Side-chain changes in a nanobody against a Chitinophaga DUF2185 protein

A valine on a strand of the target, the DUF2185 domain-containing protein from Chitinophaga, lies where CDR1 and CDR3 of the starting nanobody converge. Around it, the site mixes glycines and hydrophobic side chains with polar and acidic ones.

Target sequence: MNKKFKLSAKEIVDLIPPMGGALATDKITVDGMKIGYMYREKPINELDSGWRFFEGDEGQEYTNNTKNSGVYNVNTIANYDPTIIPYLLMPIGTKMERIPGTNRFKEVFD

Starting nanobody (VHH, 125 residues): QVQLQESGGGTVQPGGSLKLSCSAAPERTILIYAMGWFRQAPGQEREFVAGINLIRGSTYYADSVKGRFTISRDNAMNAVYLQMNSVKAEDTAVYYCAAEGVDIGGRTPESGRYWGQGTQVTVSS

All structures and shifts in binding described here are computational predictions, unconfirmed by measurement. Numbering is sequential along each chain and follows no antibody scheme. Each design is built from and compared with the reference, the best design so far.

(1) When I104S is introduced into the starting design, predicted binding to the target is weakened. In CDR3, Ile104 rests against target Gly20 and Asn73. Serine keeps the backbone hydrogen bond to Asn73 but loses this packing, which new contacts elsewhere apparently do not offset.

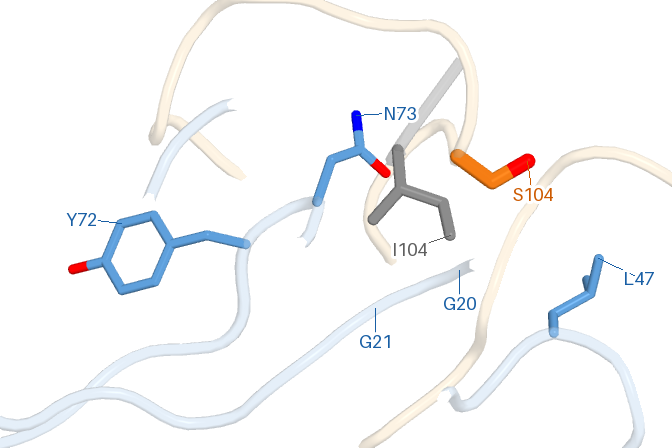
I104S near target Gly20 and Asn73, with the old side chain in gray, the new one in orange and target residues in blue. Dashes in these pictures mark polar contacts in a single prediction; the description keeps to bonds found in a majority of the models.

(2) L31I is predicted to render the binder less potent at binding the target. Leu31 of CDR1 sits among target Gly21, Leu47, Asp48 and Val71. Isoleucine loses the Asp48 contact, suggesting that a side chain branched closer to the backbone fits less well despite its similar hydrophobicity.

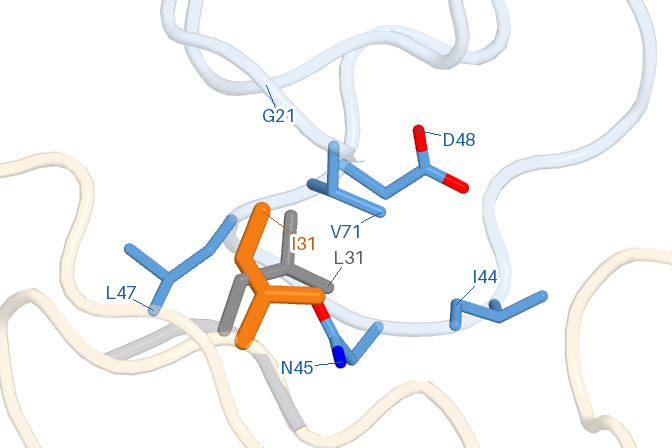
L31I with target Gly21, Leu47, Asp48 and Val71.

(3) Within the binder, the paired changes R56I and P109E increase its computed affinity for the target. In CDR2, Ile56 trades the arginine's hydrogen bond to the target Thr63 backbone for packing against target Leu23 and Thr66. In CDR3, Glu109 keeps proline's contact with target Tyr72, reaches Asn73, and hydrogen-bonds to the Asn73 backbone and to Thr76. These gains seem to outweigh contacts lost by binder Ile104, Arg107 and Thr108, although neither change can be credited alone. Both enter the reference.

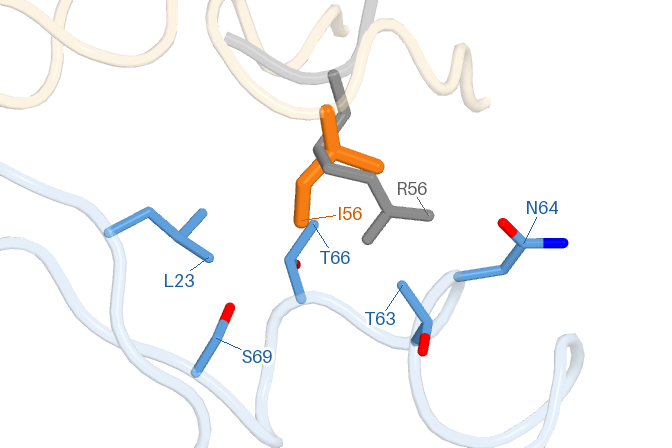
R56I with target Leu23, Thr63 and Thr66.

(4) When I32L is introduced into the reference, modelled binding is greatly weakened. Ile32 of CDR1 makes a backbone hydrogen bond to target Asn45, whereas leucine only grazes target Ile44. The binder shifts, and its residues 31, 55 and 56 lose some packing. Isoleucine may therefore help to hold CDR1 in shape.

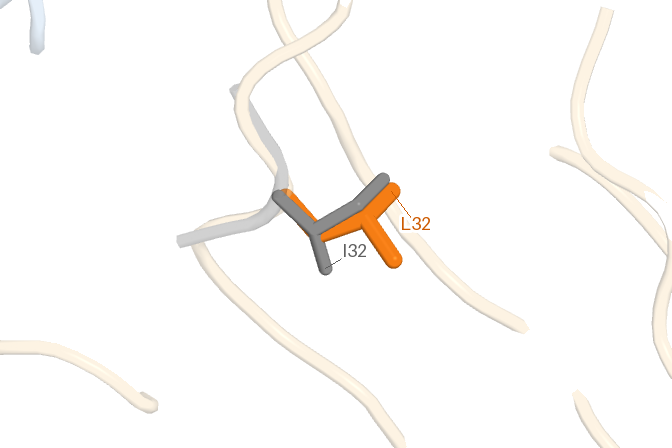
I32L, with no target residue near enough to be drawn.

(5) L31R is expected to render the binder far less potent at binding the target. Leucine contacts target Gly21, Leu47, Asp48 and Val71, but the arginine design cannot be placed reliably. A long, charged side chain plausibly suits this largely nonpolar patch poorly, even with Asp48 nearby.

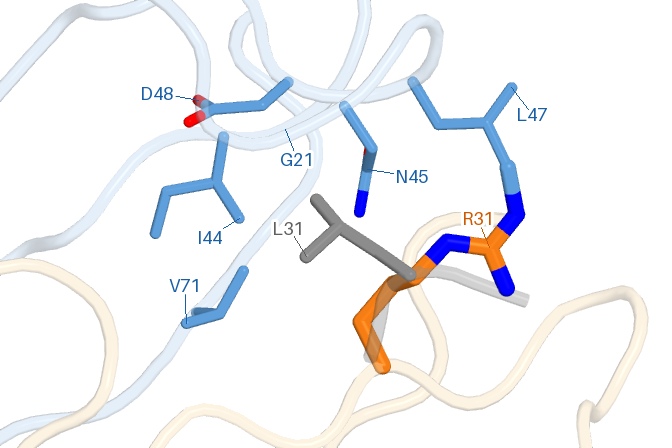
L31R with target Gly21, Leu47, Asp48 and Val71.

(6) The L31F change increases the binder's predicted affinity for the target. Phenylalanine retains leucine's partners and also reaches target Ile44, while binder Ile104 loses touch with target Leu47. The larger nonpolar ring probably fills the patch more completely. Phe31 is carried forward.

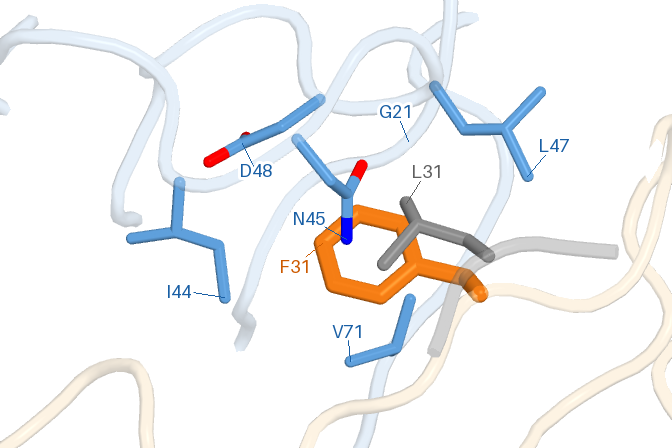
L31F with target Gly21, Ile44, Leu47, Asp48 and Val71.

(7) When I56G is introduced into the reference, computed binding is left essentially unchanged. Glycine gives up the isoleucine's contact with target Leu23, while binder Ile104 gains one with target Tyr72. Either the Leu23 contact contributes little or the gain compensates for it. The reference keeps Ile56.

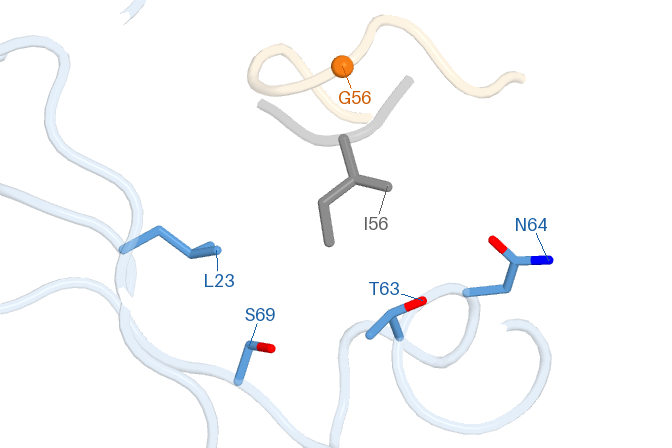
I56G with target Leu23 and Thr63.

(8) A34V is predicted to render the binder more potent at binding the target. Ala34 of CDR1 has no stable contact with the target, and valine only brushes target Thr66, so the contacts do not explain the gain. The larger side chain might brace the loop from within. Val34 joins the reference.

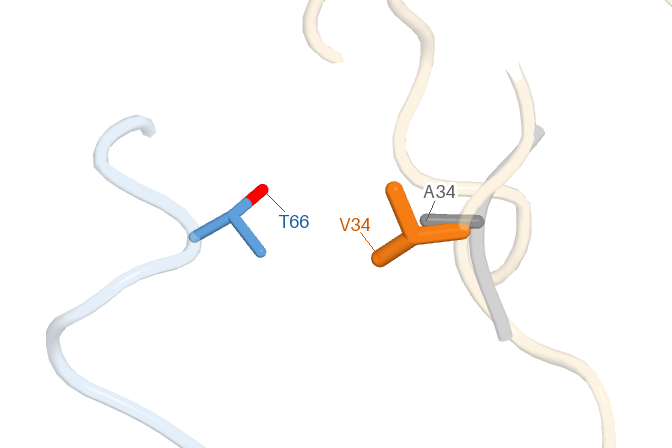
A34V beside target Thr66.

(9) Together, the T108L and E109T changes sharply decrease the binder's modelled affinity. Leu108 settles against target Ala9, which threonine scarcely reaches. Thr109 keeps the contact with target Tyr72 but loses the glutamate's hydrogen bonds to Asn73 and Thr76, along with its packing against Thr76. Loss of this polar network is the likelier cause, although the changes are not tested separately.

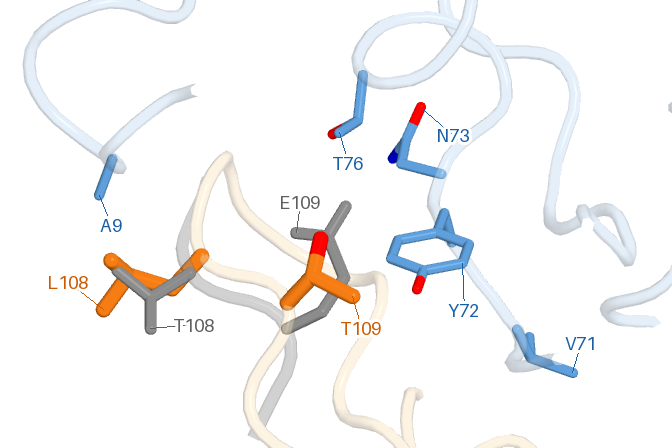
T108L and E109T with target Ala9, Tyr72, Asn73 and Thr76.

(10) When I32Q is introduced into the reference, predicted binding is weakened. Glutamine only skims target Ile44 and Asn45, and the backbone hydrogen bond to Asn45 disappears, as it does with leucine. Binder Glu109 also loses a hydrogen bond to target Asn73. Both replacements of Ile32 lack its β-branch, which may position the backbone.

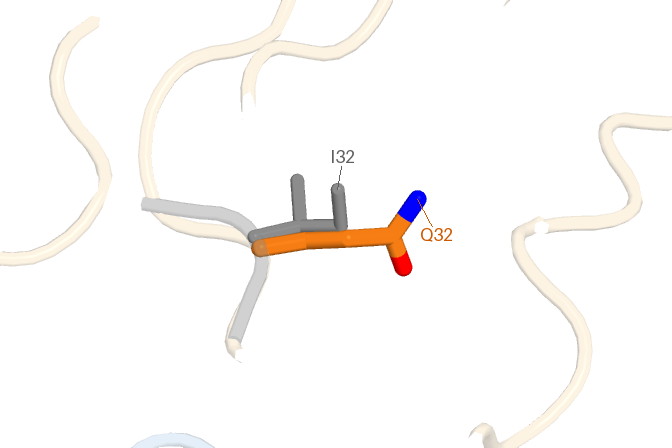
I32Q, with no target residue within drawing range.

(11) L54Y is computed to render the binder less potent at binding the target. Leucine and tyrosine at this CDR2 position both make only marginal contact with target Ile44, and binder Met77 gains packing against that residue. These contacts do not account for the decline.

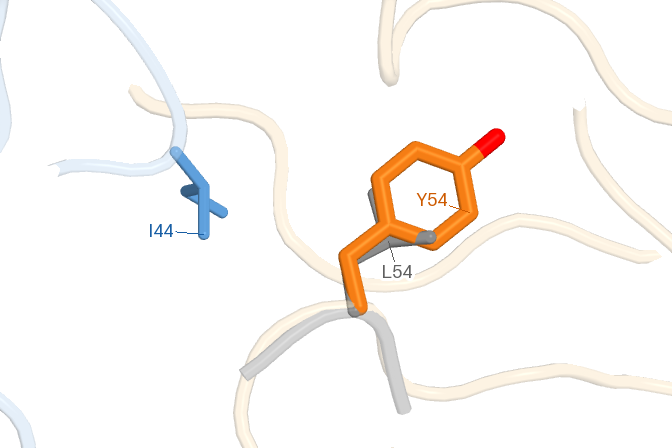
L54Y beside target Ile44.

(12) Within the binder, the G101A change decreases its expected affinity for the target. Neither residue at this CDR3 position touches the target consistently. Binder Val34 gains contact with target Thr66, but binder Glu109 loses a hydrogen bond to target Asn73. The effect is presumably indirect, perhaps through a loop conformation that favors glycine.

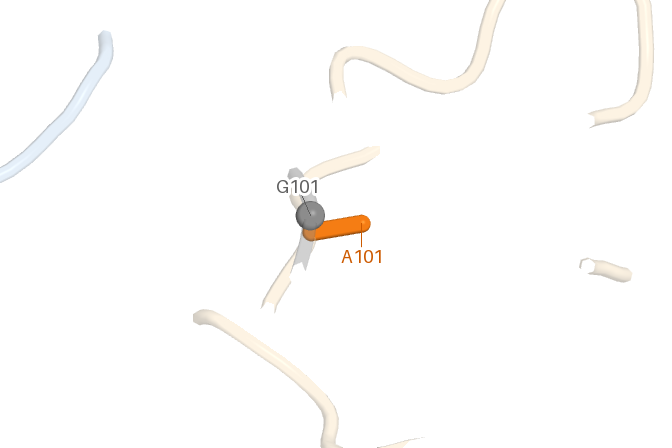
G101A, with no target residue close enough to show.

(13) When Y33L and S58Y are introduced into the reference, modelled binding stays about the same. In CDR1, Leu33 keeps the tyrosine's contact with target Val71 but not Gly70. In CDR2, Tyr58 still lies against target Asn64 but lacks serine's hydrogen bond to its backbone. Some packing also rearranges elsewhere. The lost contacts appear dispensable, unless opposing effects cancel, and neither change is kept.

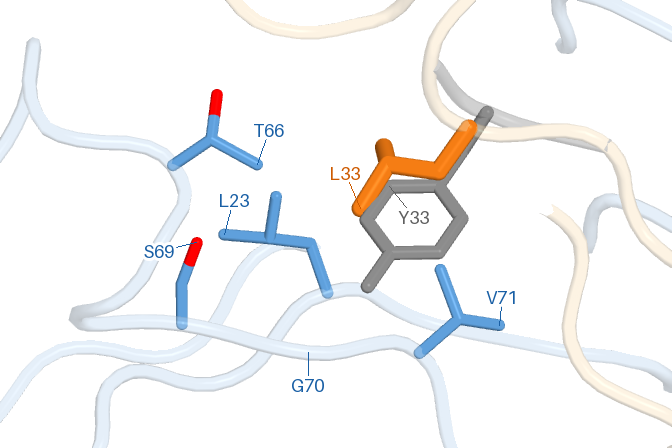
Y33L with target Gly70 and Val71.

(14) Y33H is predicted to render the binder neither more nor less potent at binding the target. Like leucine, histidine holds on to target Val71 and loses Gly70, which suggests that the Gly70 contact adds little. The reference retains Tyr33.

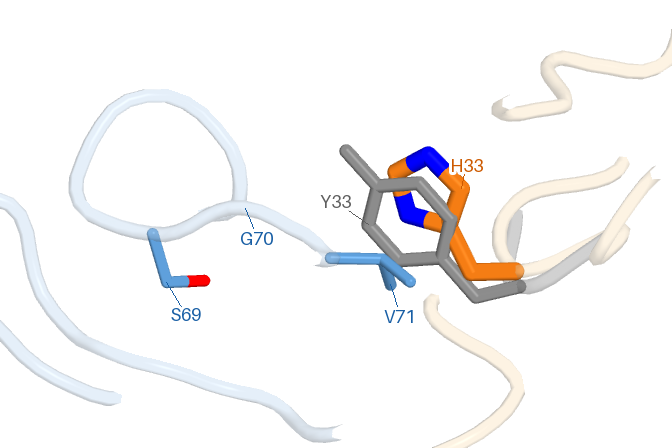
Y33H with target Ser69, Gly70 and Val71.

(15) Within the binder, the R28I and F31Y changes greatly decrease its computed affinity, and no reliable bound arrangement emerges. In the reference, Arg28 of CDR1 only grazes target Leu47, whereas Phe31 is surrounded by target Gly21, Ile44, Asn45, Leu47, Asp48 and Val71. An added hydroxyl may be hard to accommodate there, but R28I could also be responsible.

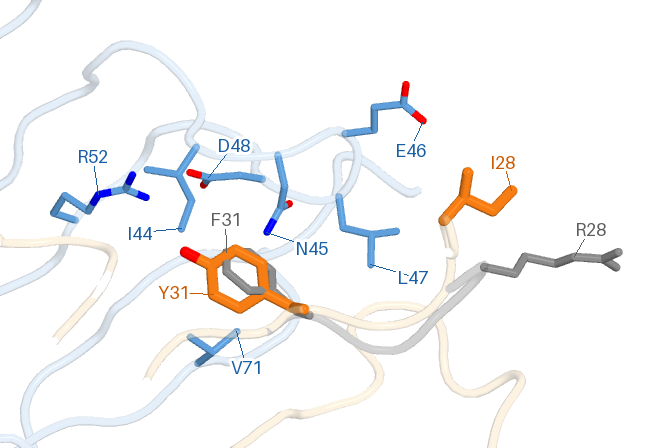
R28I and F31Y, laid onto the reference's pose, with target Ile44, Leu47, Asp48 and Val71.

(16) When R28F and I56Y are introduced into the reference, predicted binding is greatly weakened. Phe28, like arginine, scarcely reaches target Leu47. Tyr56 keeps isoleucine's contacts with target Leu23 and Thr63 and adds a hydrogen bond to Ser69. However, binder Ser58 lets go of target Asn64, and binder Glu109 loses a hydrogen bond to target Asn73. The bulky tyrosine may displace its neighbors, or Arg28 may matter more than its contacts suggest, since both designs that replace it fare badly.

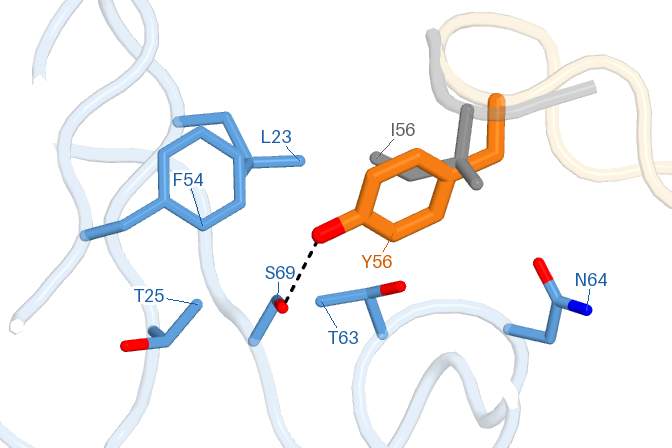
I56Y with target Leu23, Thr63, Asn64 and Ser69.

The best design overall is design 8, which carries L31F, A34V, R56I and P109E and is predicted to bind far better than the start, with a confidently modelled interface.

Final sequence: QVQLQESGGGTVQPGGSLKLSCSAAPERTIFIYVMGWFRQAPGQEREFVAGINLIIGSTYYADSVKGRFTISRDNAMNAVYLQMNSVKAEDTAVYYCAAEGVDIGGRTEESGRYWGQGTQVTVSS

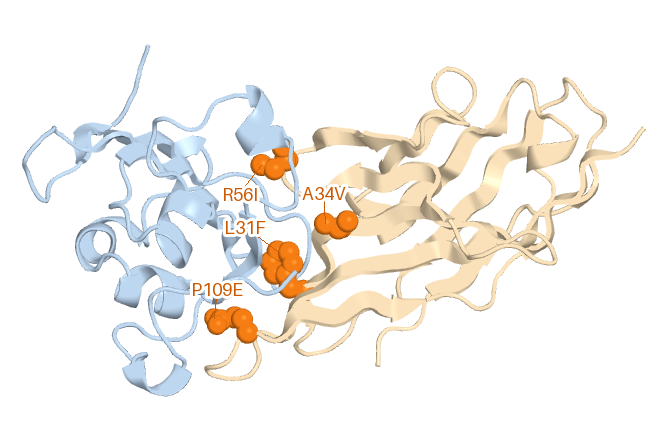
The final complex, with the target in pale blue, the binder in pale orange and the side chains that differ from the start as orange spheres.

The predictions favor a binder with a large nonpolar side chain at position 31, facing target Gly21, Ile44, Leu47 and Val71. Phenylalanine does better there than leucine, isoleucine worse and arginine far worse, while tyrosine is suspect. Elsewhere in CDR1, they favor Ile32, with its backbone bond to target Asn45, and Val34. Position 33 tolerates histidine and, in a paired change, leucine, both of which still cover target Val71.

In CDR3, they favor hydrophobic Ile104 over serine against target Gly20, and glycine over alanine at position 101. Glu109 appears to supply a polar anchor to target Asn73 and Thr76, although the evidence comes only from paired changes. Binder Arg107, in a salt bridge with target Asp14, and binder Ile55 and Val102 also line the interface but are never varied. In CDR2, position 56 accepts isoleucine or glycine, while tyrosine is disfavored at position 54. Tyrosine at 56 and replacement of binder Arg28 are also best avoided, although neither is tested alone.